Student: How does a binder grip a largely helical surface where greasy leucines and tryptophans lie among lysines, arginines and acids?

Tutor: It has to cover nonpolar patches without stranding the charges beside them. Here the target is a DUF433 domain-containing protein from an unclassified Pseudanabaena. Every structure and binding outcome is computed, not measured.

Student: The target sequence is: MTAIQEKSDIIRTERGLTINGTRITLYDLMDYLHAGYPVKLIRNYFFYITDQQFNAAITYIENHRKEVESEYQLVLLESDANRHYWEEINKEKFAQLTKHSPKPENRKAWEKLQVWKARLATEA

The starting minibinder, our current lead, is: SRMEAVLDAFFAEIDRLIAERPPAKKRIYRYLTYAFDPLDYVLVFGPDDGLSDEEALISLIFSIAEQLEREFGGEGMVEAVREVDDAQ

Structure prediction before any mutation:
Amino acid sequence: MTAIQEKSDIIRTERGLTINGTRITLYDLMDYLHAGYPVKLIRNYFFYITDQQFNAAITYIENHRKEVESEYQLVLLESDANRHYWEEINKEKFAQLTKHSPKPENRKAWEKLQVWKARLATEA
Amino acid sequence: SRMEAVLDAFFAEIDRLIAERPPAKKRIYRYLTYAFDPLDYVLVFGPDDGLSDEEALISLIFSIAEQLEREFGGEGMVEAVREVDDAQ
Repeated sequence: MTAIQEKSDIIRTERGLTINGTRITLYDLMDYLHAGYPVKLIRNYFFYITDQQFNAAITYIENHRKEVESEYQLVLLESDANRHYWEEINKEKFAQLTKHSPKPENRKAWEKLQVWKARLATEA
Repeated sequence: SRMEAVLDAFFAEIDRLIAERPPAKKRIYRYLTYAFDPLDYVLVFGPDDGLSDEEALISLIFSIAEQLEREFGGEGMVEAVREVDDAQ
């Protein structure tokens, strides 16, 4: 069978395996698959791309599962490494935050931030 | 104020990202738990480097937004926040 040169619906960019013409990576889709979302539901979250683009990504994952899974795990490791990096910076610099109130001119902005921080603290 | 407007836009964009990417919510929240500490510091103590509080806060917000786009796929977040900042 002669190989037919095809336009690539899935390309490799600096962010890894990517749906051509978008910024969506296959690892973005892997988040949904690992969370147990059925493919029909995932489609709705990516409503702004074509069926061809979406189906090409799902098919690529199905046909190259080992490759995509391996790379997805590296993405997760990088995310965790970034968290550890921020943890180290924050321990040293921000140990005293709980002792102080905001500057008066910053109070409204500070209050907006505290609402969000409280929300973060209540989420699992 | 400029700080308040930019913060409002930034928080709205985070909510949009979570709505677009529900399975990433836990990872996003873990990142924000630590990423917000420098914002808190600036609002309490000011920056260490001679910038105004406002300049420092907004610079940090853009750094966080860039990381959210890069790591979690928040397309258009930096642009949306910049449009609000530019309107001030």

What happens with binder mutations P23G+L43Y+Q67L? P23 rests on target D31, Y32, A35 and Y37. L43 packs against target N106, A109 and W110, while Q67 has no lasting contact.

Tutor: Predicted binding is weaker. G23 only grazes the target, Y43 adds target L113, and L67 stays out of contact. Losing proline's ring and rigidity may hurt, as may tyrosine's bulk.

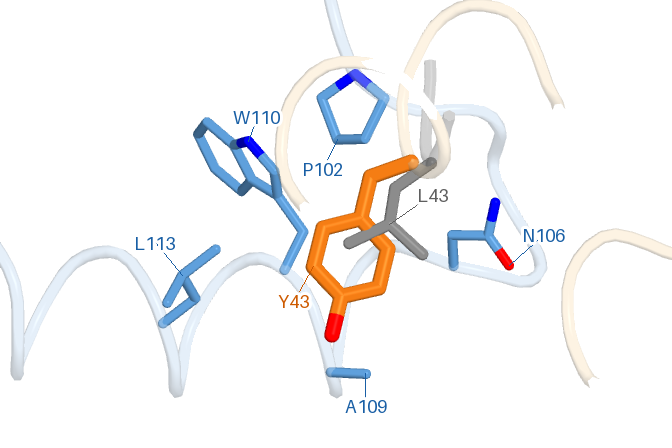
Binder L43Y near target N106, A109, W110 and L113, with the old side chain gray, the new one orange and target residues blue. These views use one predicted model apiece and draw its polar contacts as dashes; the text follows the consensus of the predictions, so the two can differ.

Student: What about R21Y+K26V+Y29R? R21 pairs with target D28 and touches Y32 and F46. K26 brushes target A124, and Y29 meets target W116, R119, L120 and E123.

Tutor: Predicted affinity barely moves. Y21 and V26 make no lasting contact, and R29 keeps only target L120. The lost contacts seem dispensable, though they don't reveal why.

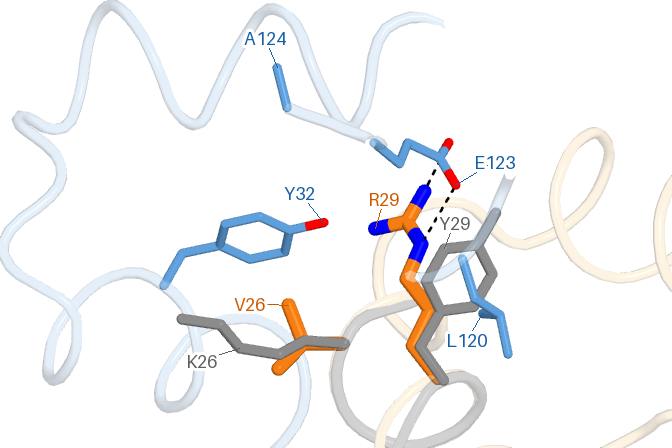
Y29R+K26V near target L120, E123 and A124, with the old binder overlaid on the new pose.

Student: And F11L+D40E? F11 lies against target K112, L113 and W116. D40 touches target L97 and L113, hydrogen-bonds to W110 and Q114, and forms a salt bridge with K117.

Tutor: The predicted effect is neutral. L11 loses target L113. E40 trades that same neighbor for packing on W110 and keeps the polar bonds, as one might expect from a longer acid.

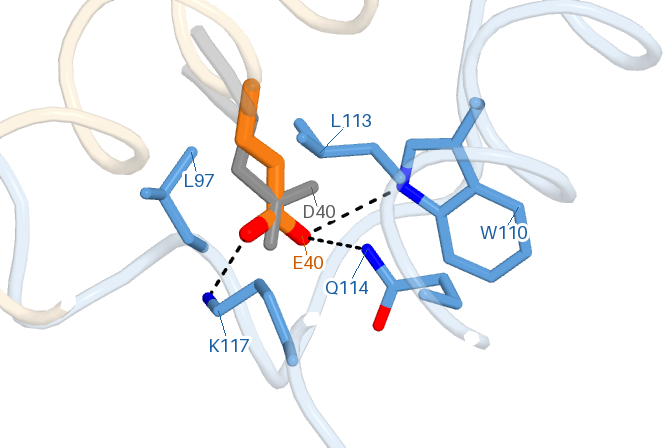
D40E among target L97, W110, L113, Q114 and K117.

Student: How does L39M+E69W+E71A fare? L39 touches target L113, E69 pairs with target R23, and E71 hydrogen-bonds to target S79.

Tutor: Predicted binding stays about level. M39 still covers target L113, W69 leans on R23, and A71's backbone bonds to R15. These contacts may offset the lost polar ones.

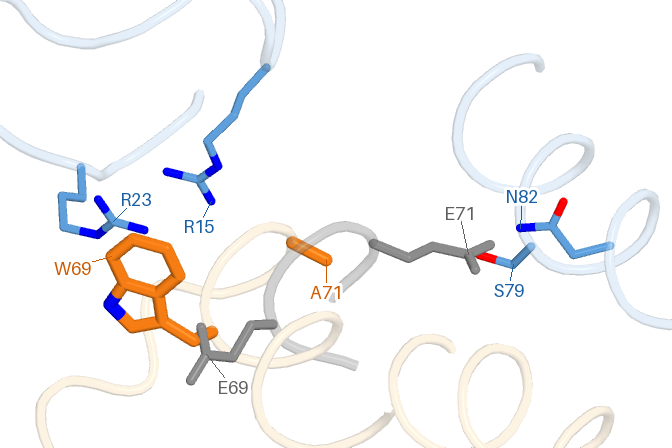
E71A+E69W near target R15, R23 and S79.

Student: What about E4R+F11R+D48N? E4 lies against target K108, A109 and K112, F11 covers the neighboring patch, and D48 pairs with target K93.

Tutor: There is little change in predicted affinity. R4 and N48 disengage, and R11 retains only target W116. Binder F10 now packs on that tryptophan too, perhaps compensating.

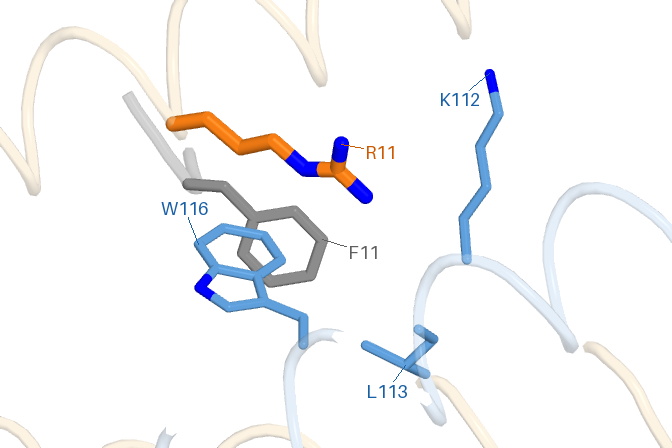
F11R beside target K112, L113 and W116.

Student: And Y34R+D37E+G46D? Y34 contacts target R83, W86, E87 and N90. D37 touches target N90 and F94 and pairs with K117, while G46 skims target K103.

Tutor: Predicted affinity decreases. R34 merely brushes target W86, and E37 keeps only F94. D46 gains a salt bridge to target K103, which may not repay the lost aromatic packing and K117 pairing.

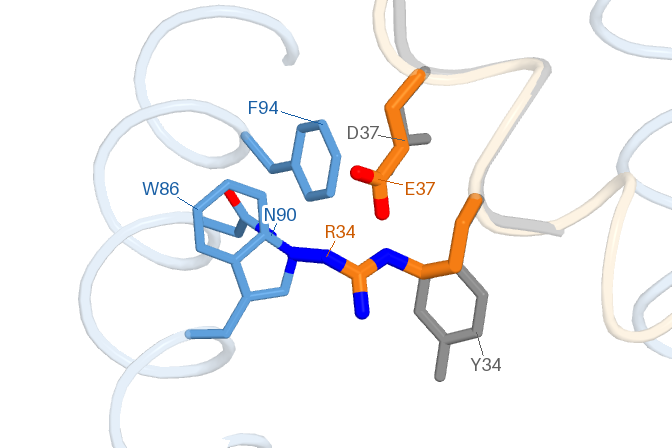
Y34R+D37E near target W86, N90 and F94, with the old binder overlaid on the new pose.

Student: What does D8E+F11S do? D8 packs and pairs with target K112, which F11 also touches along with L113 and W116.

Tutor: Predicted binding is essentially unchanged. E8 preserves the salt bridge, while S11 touches target W116 and hydrogen-bonds to R119. Binder F10 again joins in, so position 11 apparently needs no ring.

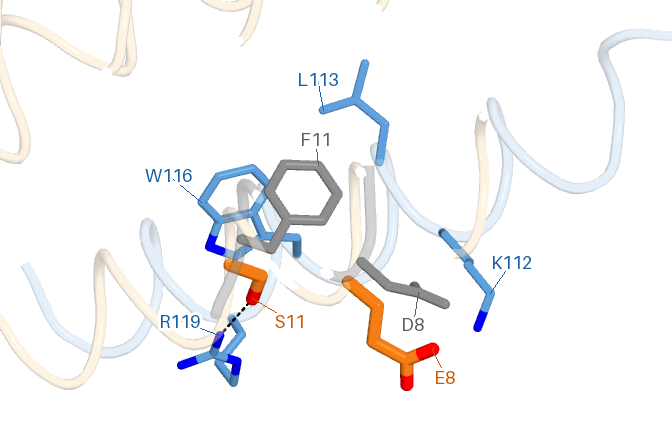
F11S+D8E near target K112, L113, W116 and R119.

Student: How about A24V+F45L? A24 grazes target D31, and F45 rests on target L97 and H100.

Tutor: The predicted effect is negligible. V24 packs against target D31, while L45 keeps H100 but loses L97. A small gain may balance a small loss.

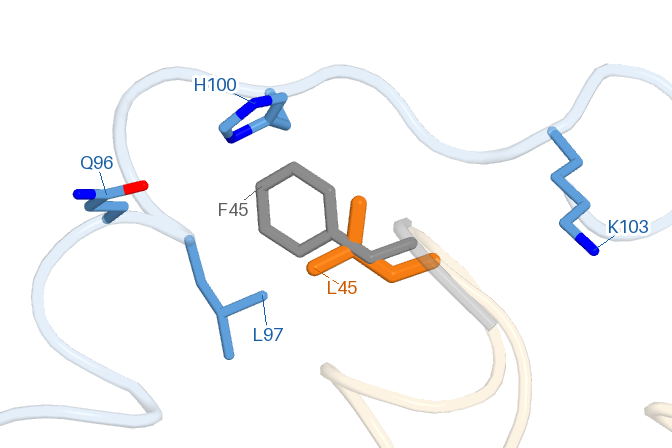
F45L near target L97 and H100.

Student: And V42F+L43Y? V42 hardly reaches target N106. L43 fits against target N106, A109 and W110, with backbone bonds to K103 and N106.

Tutor: Predicted binding is much weaker. F42 still hardly touches the target, and Y43 keeps those bonds and adds L113, so their contacts don't explain the drop. Crowding is possible. Both variants with Y43 lose ground, but neither isolates it.

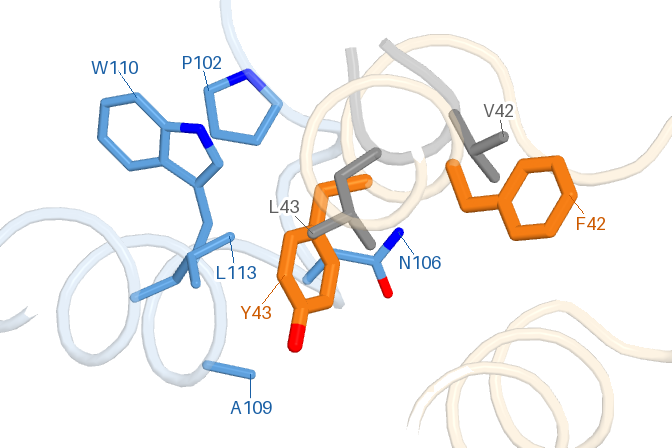
L43Y+V42F near target N106, A109, W110 and L113.

Student: What about R30S+D40E? R30 lies against target R83, and D40 bonds to target W110, Q114 and K117.

Tutor: The predicted effect is positive, and this becomes the current lead. S30 scarcely touches target R83, possibly easing repulsion between two arginines. E40 keeps its bonds and packs on target L97, W110 and L113. D40E was neutral alongside F11L, so its own share is uncertain.

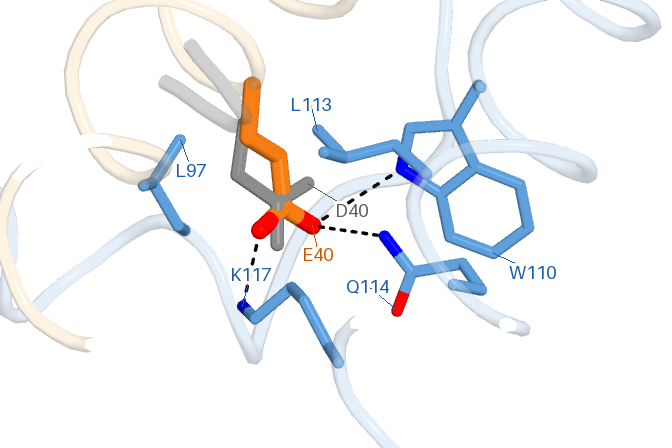
D40E among target L97, W110, L113, Q114 and K117.

Student: How does D15E+P38M+G73S compare? D15 pairs with target R119, P38 touches target F94, and G73 grazes target R15.

Tutor: Predicted affinity increases, so all three enter the current lead. E15 keeps its salt bridge and reaches target W116, while M38 stays on F94. S73 hydrogen-bonds to target R15, D28 and the backbone of R23. Its hydroxyl plausibly anchors the loop, though the credit cannot be divided.

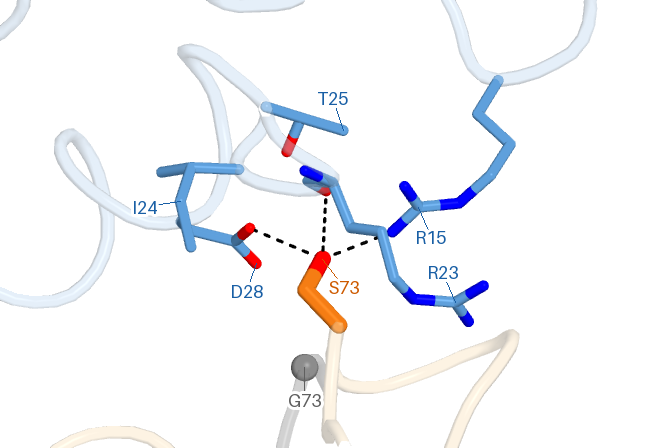
G73S near target R15, R23 and D28.

Student: And F36Y+E40K? F36 covers target L113, W116, K117 and L120, while E40 bonds to target W110, Q114 and K117.

Tutor: The predicted effect is negative. Y36 gains a hydrogen bond to target Q114 but loses L120. K40 still packs on target L97 and W110, without any of the polar bonds. Placing a positive charge near target K117 is a likely cost.

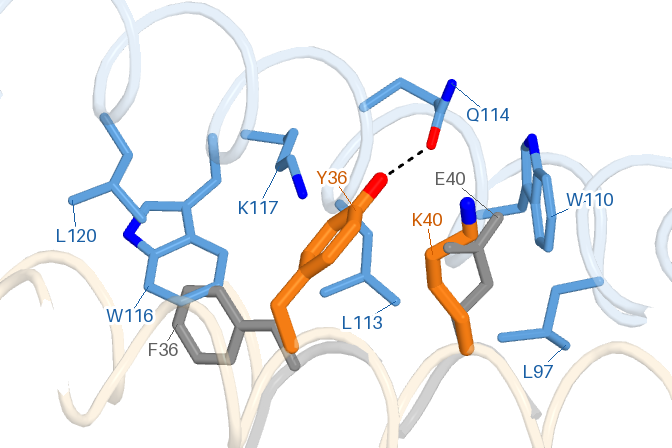
E40K+F36Y near target W110, Q114, K117 and L120.

Student: What happens with T33K+V44I? T33 brushes target L120, and V44 nestles against target L97, H100, S101 and P102.

Tutor: Predicted binding is stronger, making this the current lead. K33 packs on target L120, presumably through its long hydrocarbon stem. I44 keeps the same neighbors and may fill the space between them better.

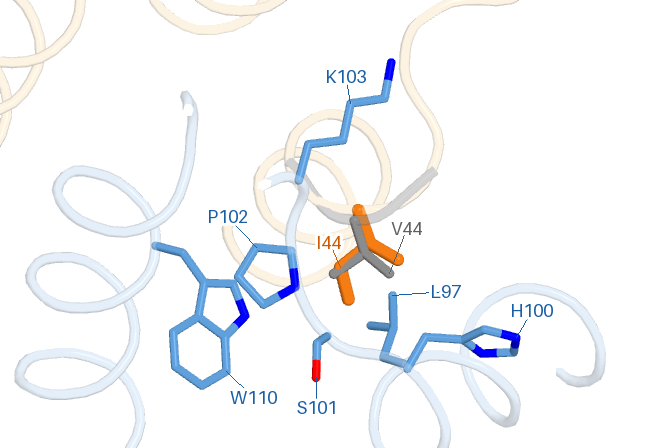
V44I among target L97, H100, S101 and P102.

Student: How about E4A+M38F? E4 contacts target K108 and K112, and M38 lies on target F94.

Tutor: Predicted affinity holds steady, so neither is kept. A4 only skims target K112, while F38 touches both F94 and N90. Position 4 again looks tolerant, and the ring brings no evident net benefit.

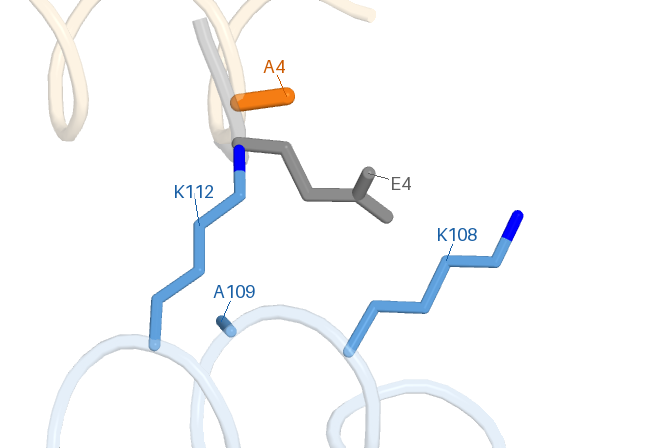
E4A near target K108, A109 and K112.

Student: And K33L+F72Y? K33 packs on target L120, while F72 just grazes target D28.

Tutor: Predicted affinity decreases sharply. L33 still packs on target L120, and Y72 only brushes D28 and S79. These contacts don't account for the loss, and either mutation could be responsible.

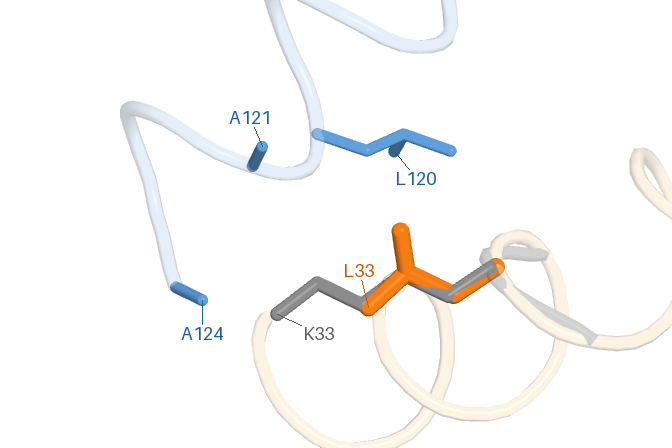
K33L near target L120, A121 and A124.

Student: What about L39D+D53Y+E69Q? L39 touches target L113. D53 pairs with target K103 and hydrogen-bonds to N106, though it sits near the acidic E105. E69 now only grazes target R15 and R23.

Tutor: Predicted binding is weaker. D39 puts a charge against greasy target L113, a plausible penalty given that methionine was tolerated there. Y53 packs on target K103 and N106 but loses both polar bonds, while Q69 brushes R23.

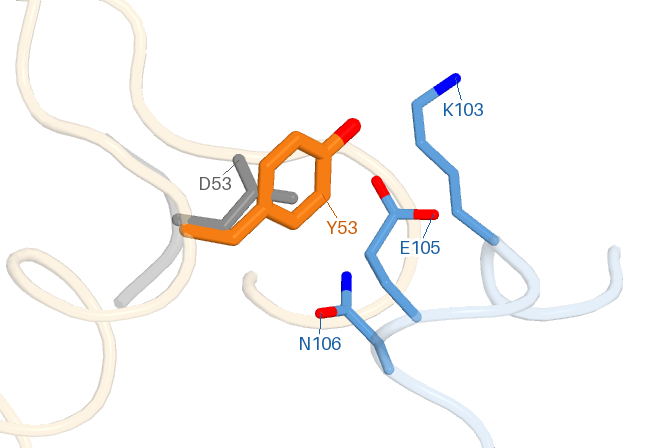
D53Y near target K103, E105 and N106.

Student: Which design comes out best, and what does this target want?

Tutor: The best carries D15E+R30S+T33K+P38M+D40E+V44I+G73S. Its predicted binding is much stronger than the starting design's, and its modelled interface is confident.

Its sequence is: SRMEAVLDAFFAEIERLIAERPPAKKRIYSYLKYAFDMLEYVLIFGPDDGLSDEEALISLIFSIAEQLEREFSGEGMVEAVREVDDAQ

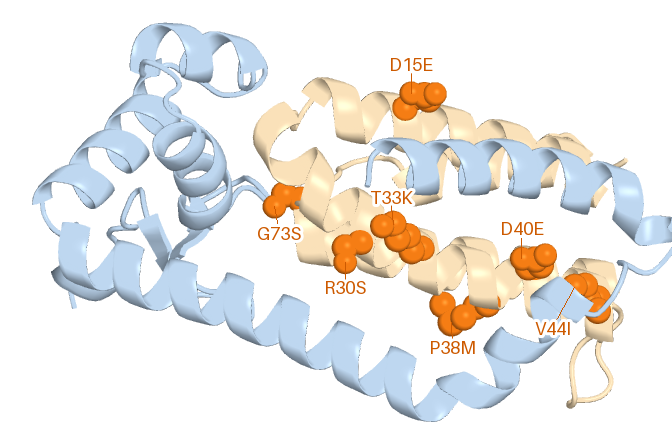
The final complex, with the target pale blue, the binder pale orange and side chains that differ from the start as orange spheres.

Tutor: The predictions favor an interface carried mainly by the binder's second helix, although no mutation was tested alone. They favor nonpolar side chains at binder positions 36 and 39 over target L113, leucine at 43 against A109 and W110, and isoleucine at 44 beside L97 and P102. Binder Y34 covers target W86, K33 reaches L120, and P23 rests on Y32.

Around this packing, they favor acids at binder positions 37 and 40 for target K117, at 53 for K103 and at 15 for R119. Serines at binder positions 30 and 73 supply hydrogen bonds to target R83 and the R15–D28 region. Binder positions 4 and 11 look forgiving.

The predictions argue against paired aromatics at binder positions 42 and 43, and against K33L+F72Y. They also suggest avoiding a positive charge at 40, an acid at 39, glycine at 23 and loss of the ring at 34.